Client: Protein SprT from Shewanella oneidensis has a site where greasy and charged side chains sit together across helices and a loop. How does a nanobody cover that surface without cutting the charges off from water or a partner?

The target sequence: MQQQILERIEDCYQQAEAYFKRAFPRPTTQFTLRGRSAGTAHLQQNRLRFNPVLLRENSEAFLAEVVPHEISHLLCFQIFGKTKPHGREWQSIMLKLFKISPNTTHNFDTQSVKGKDVEYRCACGPIRLGIRRHNKVLRGETRYLCKRCHTHLTLA

The starting nanobody: QVQLVESGGGVVQPGRSLRLSCAASGFTDGIETMGWYRQAPGKQRELVASIHVPLGFINYADSVKGRFTISRDNSKNTMYLQMNSLKPEDTAVYYCATTIWLGTIRYTYWGQGTQVTVSS

Predicted starting complex, target first:
């Protein structure tokens, strides 16, 4: 999987070089990112970092959208210098070079983390619990209360 | 060889208009920017307006926003500067310029300049 990411990076750079008719230095790439973010571009170092856990869970989205998203930050810096991170320059590269809607890419970065919750219910209606808390409930280790109605949450 | 030829300069009264043209020849691929710069006597050359050709962004100096319009004929590598509501402080030699990439090297080419004088 990581090799396919490296190949996708090279493909994006070949596409960029054909489009802009100039050379771009290839980044170094690491799979060391942790937490909720899918990827990060380090502009000064010409470096990409990807979250290996999210990559394993979302490989298609990484190839299609996360990789060109982060490469667009590097390209934007190399072409324009310092700009707003998701400003008009970045959006134009995403849309005109990579043919990717900027709004859809943003949604993928958050959905992979948010997809680890479970719907519960209280007297007020539905409530979502994170997978850690859900697993504690399943094992009988605890129960959670709704902060509004003070009833116990039950699996929906 | 890349050549840039400006035309359209002259002497005009304040409030009048001029249109500058820049005909570019000798290009292959790799045009990054096309733009207009100006230099008044005793001052440094300053950007007036530019187009980032691959992505289409246009930038103007604050002093000309709303009065000047840059445009490009996409088929002929010809660039124009429409200058409306001219003021005496717009008096300068106006240069067209282009940047291109040849391999890994970025080159800037300049025209010889055309004089614009705004006076009563």
């Amino acid at each position: 999987m990581q090799q396919q990411i490296l190949e996708r990076i090279e493909d994006c750079y070949q596409q960029a070089e054909a489009y802009f008719k100039r050379a771009f230095p290839r980044p170094t790439t690491q799979f060391t990112l942790r937490g909720r973010s899918a990827g990060t571009a380090h502009l000064q170092q010409n470096r990409l970092r990807f979250n290996p856990v999210l990559l394993r869970e979302n490989s298609e989205a990484f190839l299609a959208e996360v990789v060109p998203h982060e490469i667009s930050h590097l390209l934007c810096f190399q072409i324009f210098g310092k700009t707003k991170p998701h400003g008009r320059e970045w959006q134009s590269i995403m849309l005109k070079l990579f043919k990717i809607s900027p709004n859809t890419t943003h949604n993928f970065d958050t959905q992979s983390v948010k997809g680890k919750d479970v719907e519960y219910r209280c007297a007020c209606g539905p409530i979502r619990l994170g997978i850690r808390r859900h697993n504690k409930v399943l094992r009988g280790e605890t129960r959670y209360l709704c902060k509004r109605c003070h009833t116990h949450l039950t699996l929906a | 060889q890349v050549q840039l030829v400006e035309s359209g300069g002259g002497v005009v009264q304040p409030g009048r208009s001029l249109r500058l043209s820049c005909a570019a020849s000798g290009f292959t691929d790799g045009i990054e920017t096309m733009g207009w710069y100006r230099q008044a006597p005793g001052k440094q050359r300053e950007l007036v307006a530019s187009i980032h050709v691959p992505l289409g962004f246009i930038n103007y100096a604050d002093s000309v926003k709303g009065r000047f319009t840059i445009s490009r004929d996409n088929s002929k590598n010809t660039m124009y500067l429409q200058m409306n509501s001219l003021k005496p402080e717009d008096t300068a030699v106006y240069y067209c310029a282009t940047t291109i990439w040849l391999g890994t090297i970025r080159y800037t080419y300049w025209g010889q300049g055309t004089q614009v004088t705004v006076s009563s």

Consultant: We can compare each variant with the incumbent, the best design so far. All structures and binding outcomes here are computed predictions, not measurements. Numbering runs sequentially along each chain, not by an antibody scheme.

Client: In the binder's CDR1, Asp29 and Glu32 form salt bridges with target Lys21 and Arg22, while Thr108 in CDR3 has no stable contact. Would you expect D29S+E32D+T108E to loosen the hold?

Consultant: No, the predicted hold is about the same. Ser29 only grazes target Lys21, Asp32 and Glu108 find no steady partner, and binder Asp62 now meets the like-charged target Glu141. The salt bridges seem dispensable here, but a tie leaves the incumbent in place.

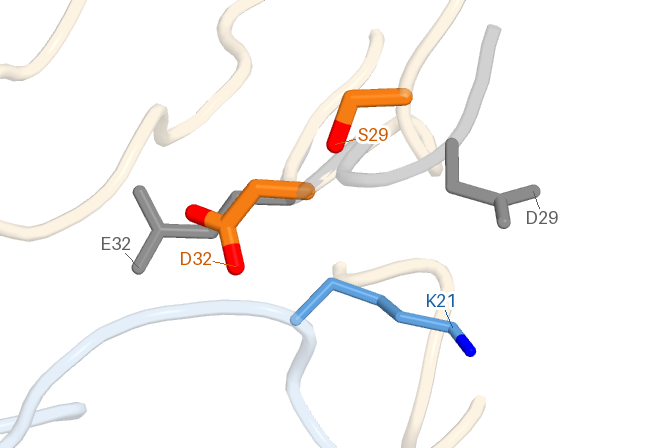
D29S and E32D with target Lys21, the old binder overlaid on the new pose, with old side chains gray, new ones orange and target residues blue. Throughout, dashed lines are the polar contacts of just the one model drawn; the text follows the consensus of the predictions, so the two can differ.

Client: Binder Pro54 in CDR2 rests on target Phe20 and makes a backbone hydrogen bond to Tyr19, while Trp101 in CDR3 lies against target Arg22. Does D29S+P54A+W101Y enhance binding?

Consultant: No, predicted binding is essentially unaltered. Ser29 disengages, Ala54 keeps the backbone bond and touches both target rings, and Tyr101 packs and hydrogen-bonds with target Arg22. Binder Thr104 also settles on target Ala23. Alanine and tyrosine apparently fill the old roles.

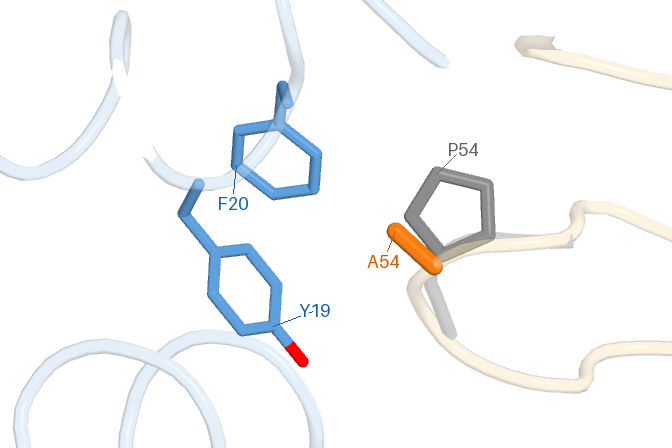
P54A with target Tyr19 and Phe20.

Client: Binder Ile58 in CDR2 brushes target Arg88, and Trp101 covers target Arg22. Compared with the incumbent, does I58E+W101E improve binding?

Consultant: No, predicted binding declines sharply, and no reliable pose emerges. Glutamates near arginines sound attractive, but a flexible acid may be a poor substitute for a broad ring. Neither edit can be blamed alone.

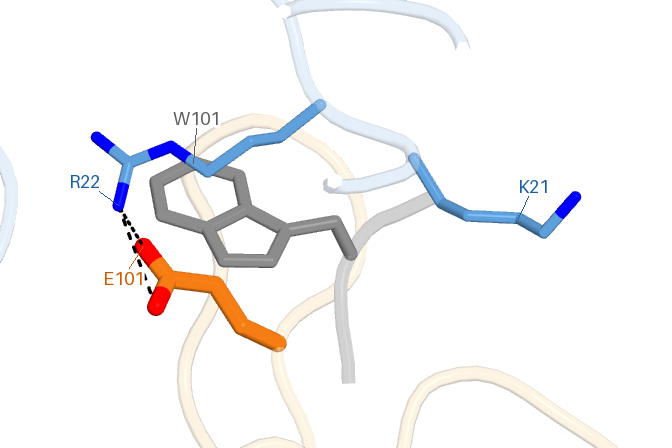
W101E with target Lys21 and Arg22.

Client: D29W+P54N+G103W changes the partners of target Lys21, Tyr19 and Phe20, plus a CDR3 glycine that skims target Arg22 and Ala23. Does it undermine what the incumbent does well?

Consultant: Yes, it badly undermines predicted binding, leaving the binder's placement uncertain. Asparagine may be too polar for the aromatic patch, or tryptophan too large for the glycine's place.

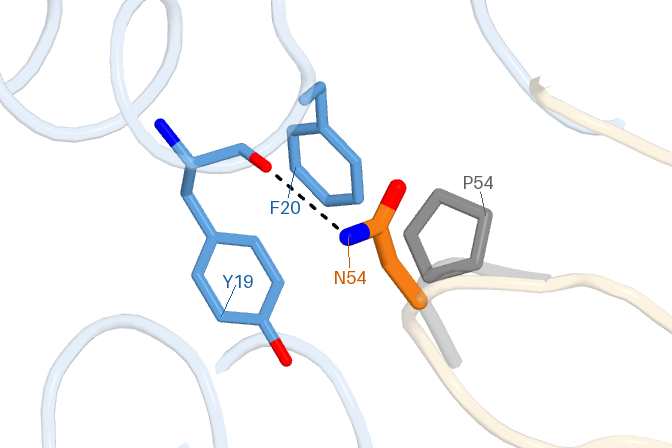
P54N with target Tyr19 and Phe20.

Client: Binder Phe57 in CDR2 lies against target Phe80, Arg88, Glu89 and Ser92. Trp101 meets target Arg22, and Thr104 just reaches target Ala23. Does F57K+W101D+T104L make the binder less sticky?

Consultant: Yes, it is predicted to be far less sticky, with no dependable pose. Exchanging two contacting rings for charges is a plausible cause, though the three edits are not separated.

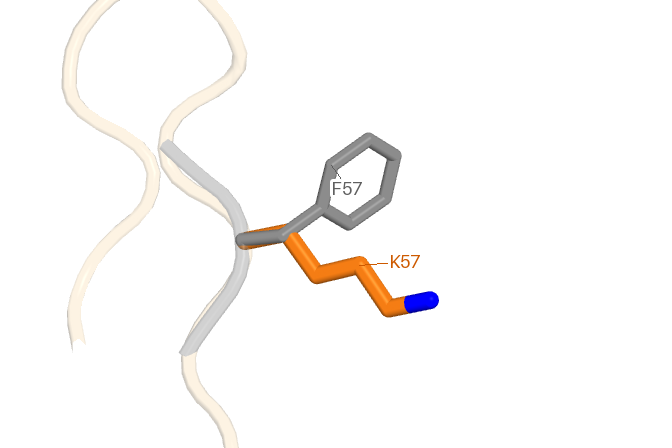
F57K, with no target residue near enough to draw.

Client: Binder Leu55 in CDR2 nestles among target Tyr19, Phe20, Phe80 and Lys96, with a backbone hydrogen bond to that lysine. Phe57 shares target Phe80. True or false: L55I+F57R costs binding.

Consultant: True, much of the predicted binding is lost, and the complex has no trustworthy arrangement. Isoleucine branches nearer the backbone and may fit poorly, while arginine brings charge to a greasy contact. Either could be responsible.

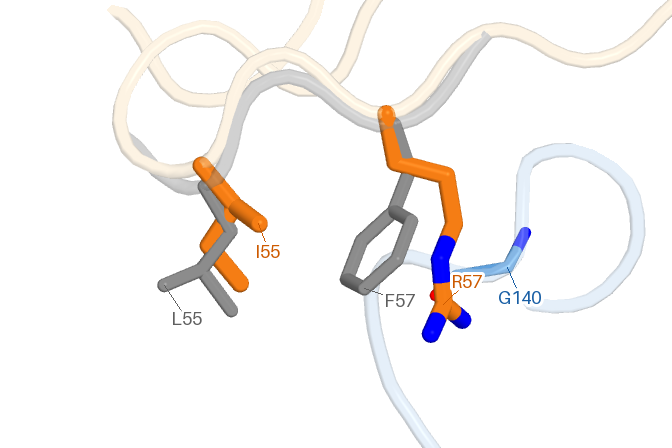
L55I and F57R with target Gly140.

Client: Would you expect D29W alone, which removes the acid paired with target Lys21, to loosen the hold?

Consultant: No, the modelled hold is about unchanged. Trp29 lies against the lysine without a salt bridge. That points to P54N, G103W or the combination as the trouble in D29W+P54N+G103W.

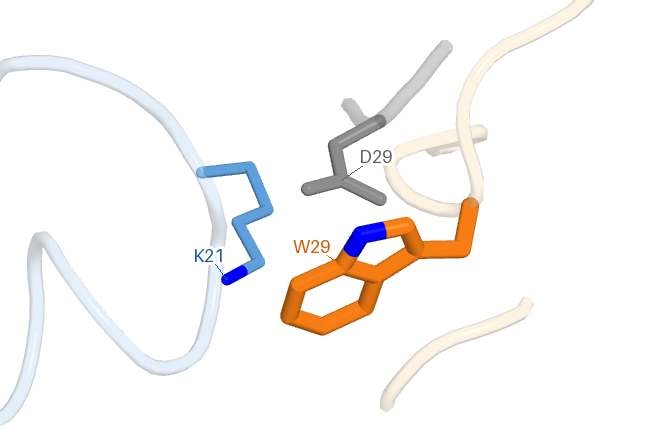
D29W with target Lys21.

Client: L55R+W101Y replaces the leucine in the target's aromatic cluster and the ring on target Arg22. Does it enhance binding?

Consultant: No, it greatly reduces predicted binding, and no convincing pose remains. Since W101Y is tolerated in another variant, the likelier culprit is Arg55, whose charge would be costly to bury.

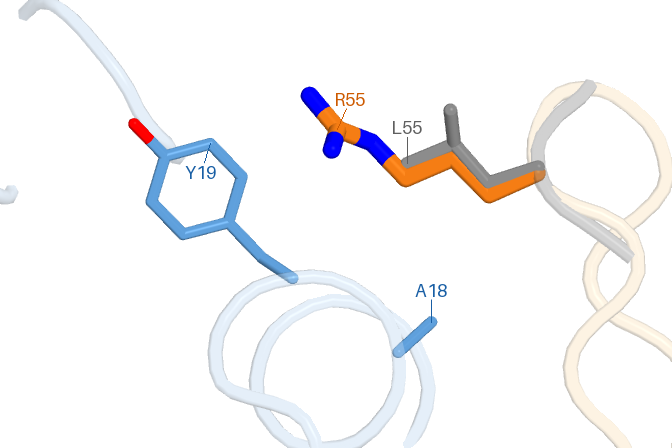
L55R with target Ala18 and Tyr19.

Client: D29S by itself gives up the salt bridge to target Lys21. Is binding improved over the incumbent?

Consultant: No, predicted binding is on a par. Ser29 still contacts the lysine, and binder Thr104 rests on target Ala23. Position 29 seems to accept small and large residues alike.

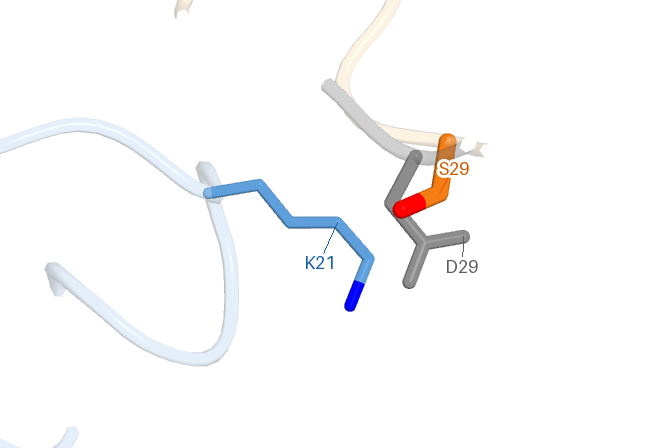
D29S with target Lys21.

Client: D29K reverses the charge facing target Lys21. Does that undermine the incumbent?

Consultant: No, it keeps pace in the predictions. Lys29 makes no lasting contact, so it can presumably avoid the like charge by turning toward water.

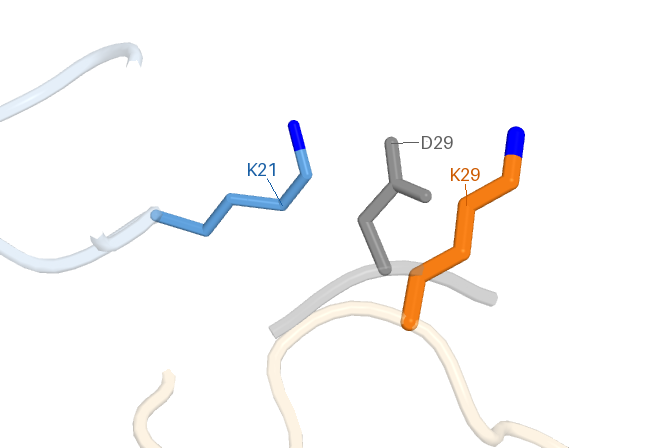
D29K with target Lys21.

Client: Binder Asn59 in CDR2 hydrogen-bonds to target Arg88, Leu55 fills the aromatic cluster, and Trp101 covers target Arg22. Is L55S+N59D+W101E less sticky?

Consultant: Yes, far less by prediction, with no credible pose to inspect. Losing two large nonpolar side chains probably outweighs anything the acids gain near the arginines.

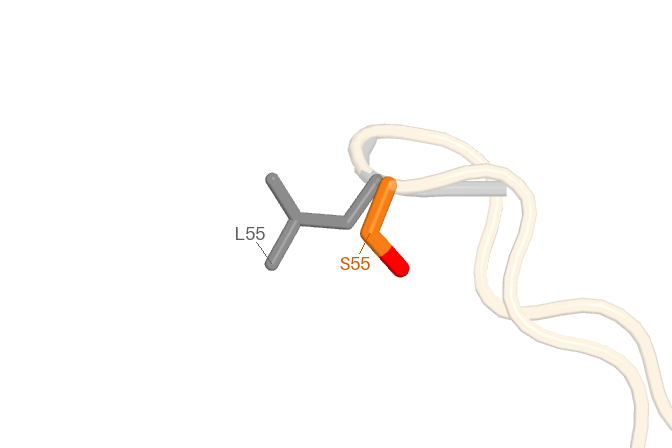
L55S, with no target residue near enough to draw.

Client: Binder His52 in CDR2 touches target Ile79 and Phe80, and Glu32 pairs with target Arg22. True or false: E32S+H52W costs binding.

Consultant: False, predicted binding is retained, but in a different pose. Trp52 now meets target Gln4, Glu7, Arg8, Asp11 and Leu63, and Ser32 touches target Glu7. The tie therefore does not show that tryptophan fits the original site. The starting design remains the incumbent.

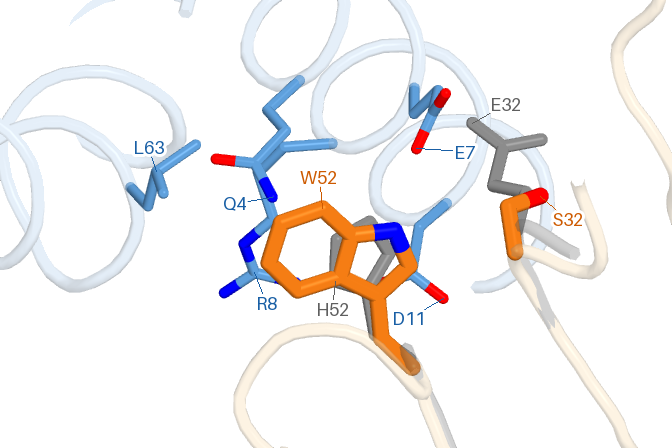
H52W and E32S with target Gln4, Glu7, Arg8, Asp11 and Leu63.

Client: Binder Thr104 makes only glancing contact with target Ala23. Would you expect T104L alone to loosen the hold?

Consultant: No, it tightens the predicted hold, and this variant becomes the incumbent. Leu104 packs against target Ala23 and Phe24, probably because a longer, nonpolar side chain covers loop surface that threonine hardly reaches. The loss with F57K+W101D+T104L thus likely comes from its other edits.

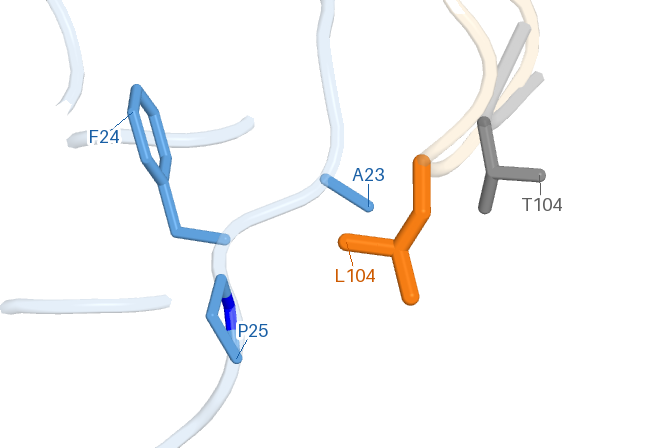
T104L with target Ala23, Phe24 and Pro25.

Client: In this incumbent, Asp29 simply rests on target Lys21, His52 touches target Phe20, Ile79 and Phe80, and Phe57 keeps its helical contacts. Does D29G+H52M+F57W enhance binding?

Consultant: No, predicted binding falls steeply. Trp57 retains the old partners, but Met52 keeps only target Phe80. Binder Leu55 loses target Tyr19 and Phe20, and Glu32 loses its salt bridge. Gly29 hardly reaches target Lys21, although binder Gly30 gains a backbone hydrogen bond there. Together, the edits seem to unseat CDR2 from the aromatic cluster.

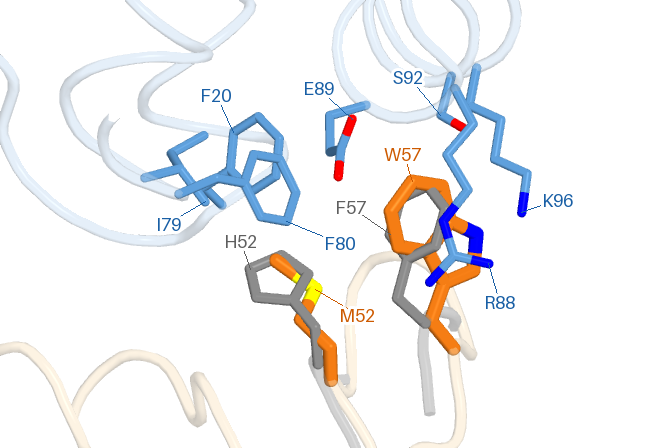
F57W and H52M with target Phe20, Ile79, Phe80, Arg88, Glu89, Ser92 and Lys96.

Client: Binder Gly103 now shares a backbone hydrogen bond with target Ala23, while His52 and Phe57 both contact target Phe80. Does H52W+F57D+G103I undermine the incumbent?

Consultant: Yes, predicted binding suffers severely, and the pose is unresolved. Aspartate may forfeit nonpolar packing, while the two bulkier residues may crowd their surroundings. Their individual effects are unknown.

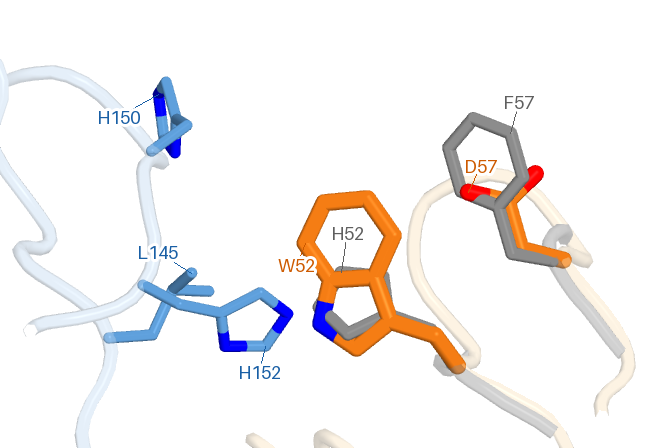
H52W and F57D with target Leu145, His150 and His152.

Client: H52L+L104T replaces the histidine on target Phe20, Ile79 and Phe80 and the leucine on target Ala23 and Phe24. Does the binder become less sticky?

Consultant: Yes, it is computed to be much less sticky. Leu52 touches only target Phe80, Thr104 merely grazes target Ala23, and binder Glu32 loses its salt bridge. Undoing T104L likely explains part of the drop, and leucine may also span the patch less well than histidine's flat ring.

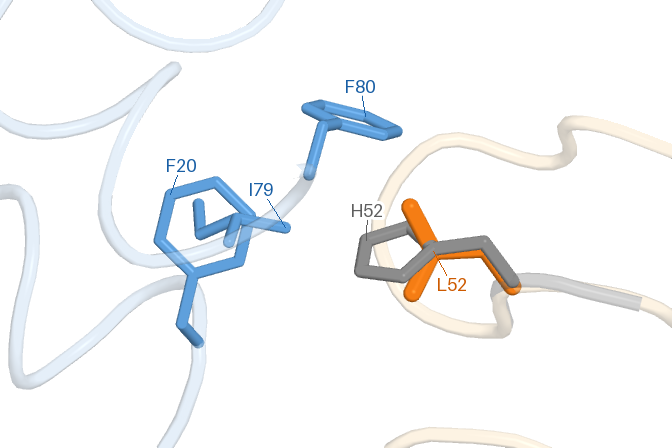
H52L with target Phe20, Ile79 and Phe80.

Client: Binder Phe57 contacts target Phe80, Arg88, Glu89 and Ser92, Ile58 now has no steady partner, and Trp101 lies on target Arg22. True or false: F57L+I58P+W101Y costs binding.

Consultant: False, it gains predicted binding, and all three edits join the incumbent. Leu57 packs against target Phe80, Glu89 and Ser92, the Pro58 backbone accepts a hydrogen bond from target Arg88, and Tyr101 stays on target Arg22. Proline may steady the backbone while leucine preserves nonpolar contact, but no single edit can take the credit.

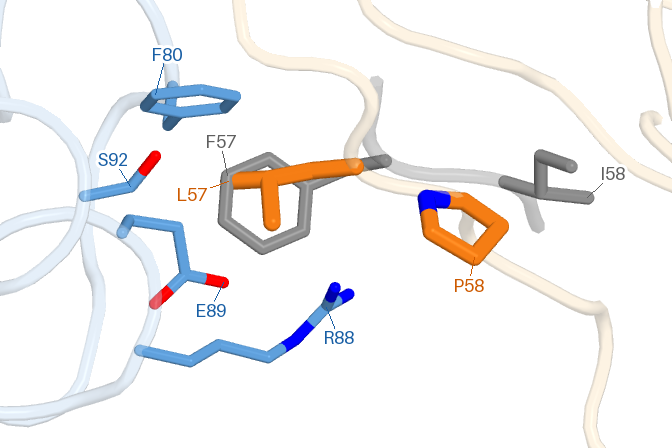
F57L and I58P with target Phe80, Arg88, Glu89 and Ser92.

Client: Binder Gly56 in CDR2 lightly touches target Lys96, and Thr108 has no stable contact. Would you expect G56D+T108D to loosen the hold?

Consultant: No, the predicted hold tightens, and both edits are kept. Asp56 still only brushes target Lys96 and Asp108 has no steady partner, though binder Asp29 regains its salt bridge with target Lys21. The edited residues' contacts do not explain the gain. Longer-range attraction to this lysine- and arginine-rich site is one possibility.

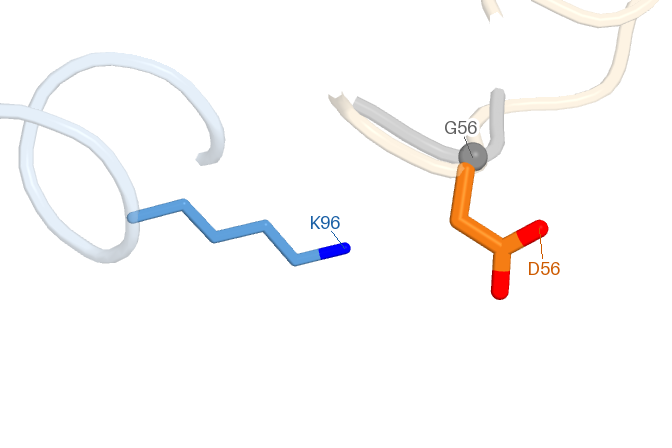
G56D with target Lys96.

Client: Which design ranks best overall?

Consultant: The one carrying G56D+F57L+I58P+W101Y+T104L+T108D. It is predicted to bind far better than the start, with a confidently modelled interface.

Its sequence: QVQLVESGGGVVQPGRSLRLSCAASGFTDGIETMGWYRQAPGKQRELVASIHVPLDLPNYADSVKGRFTISRDNSKNTMYLQMNSLKPEDTAVYYCATTIYLGLIRYDYWGQGTQVTVSS

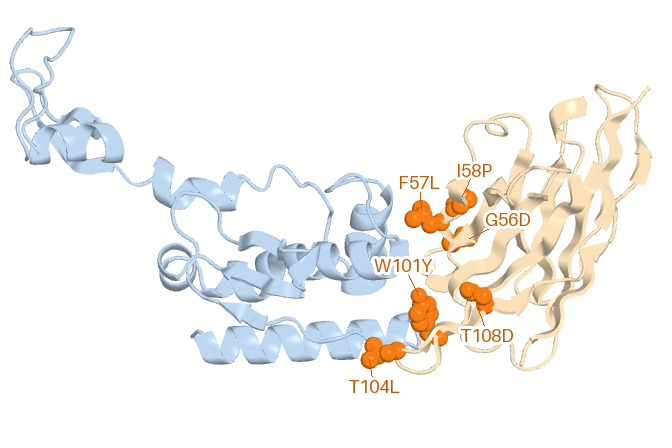
The whole final complex, with the target pale blue, the binder pale orange and side chains that differ from the start as orange spheres.

Client: What does this target want from a binder?

Consultant: The predictions favor a closely fitted CDR2 over the target's aromatic cluster. Binder Leu55 sits among target Tyr19, Phe20, Phe80 and Ile93, supported by histidine at 52 and a compact residue, proline or alanine, at 54. Position 57 suits leucine or phenylalanine, and in the best design the Pro58 backbone engages target Arg88.

Along the target's loop, they favor a CDR3 with an aromatic ring at 101 against target Arg22, glycine at 103 bonded to the backbone of target Ala23, and leucine at 104 reaching target Phe24. That leucine is the only gain traced to a single edit.

At the rim, binder position 29 tolerates varied chemistry, and aspartates at 56 and 108 are favored as a pair. The patterns to avoid, all inferred from combined edits, are charged or small polar residues at 55, 57 or 101, bulk at 103, and replacements for His52, which accompany either much weaker predicted binding or a different pose.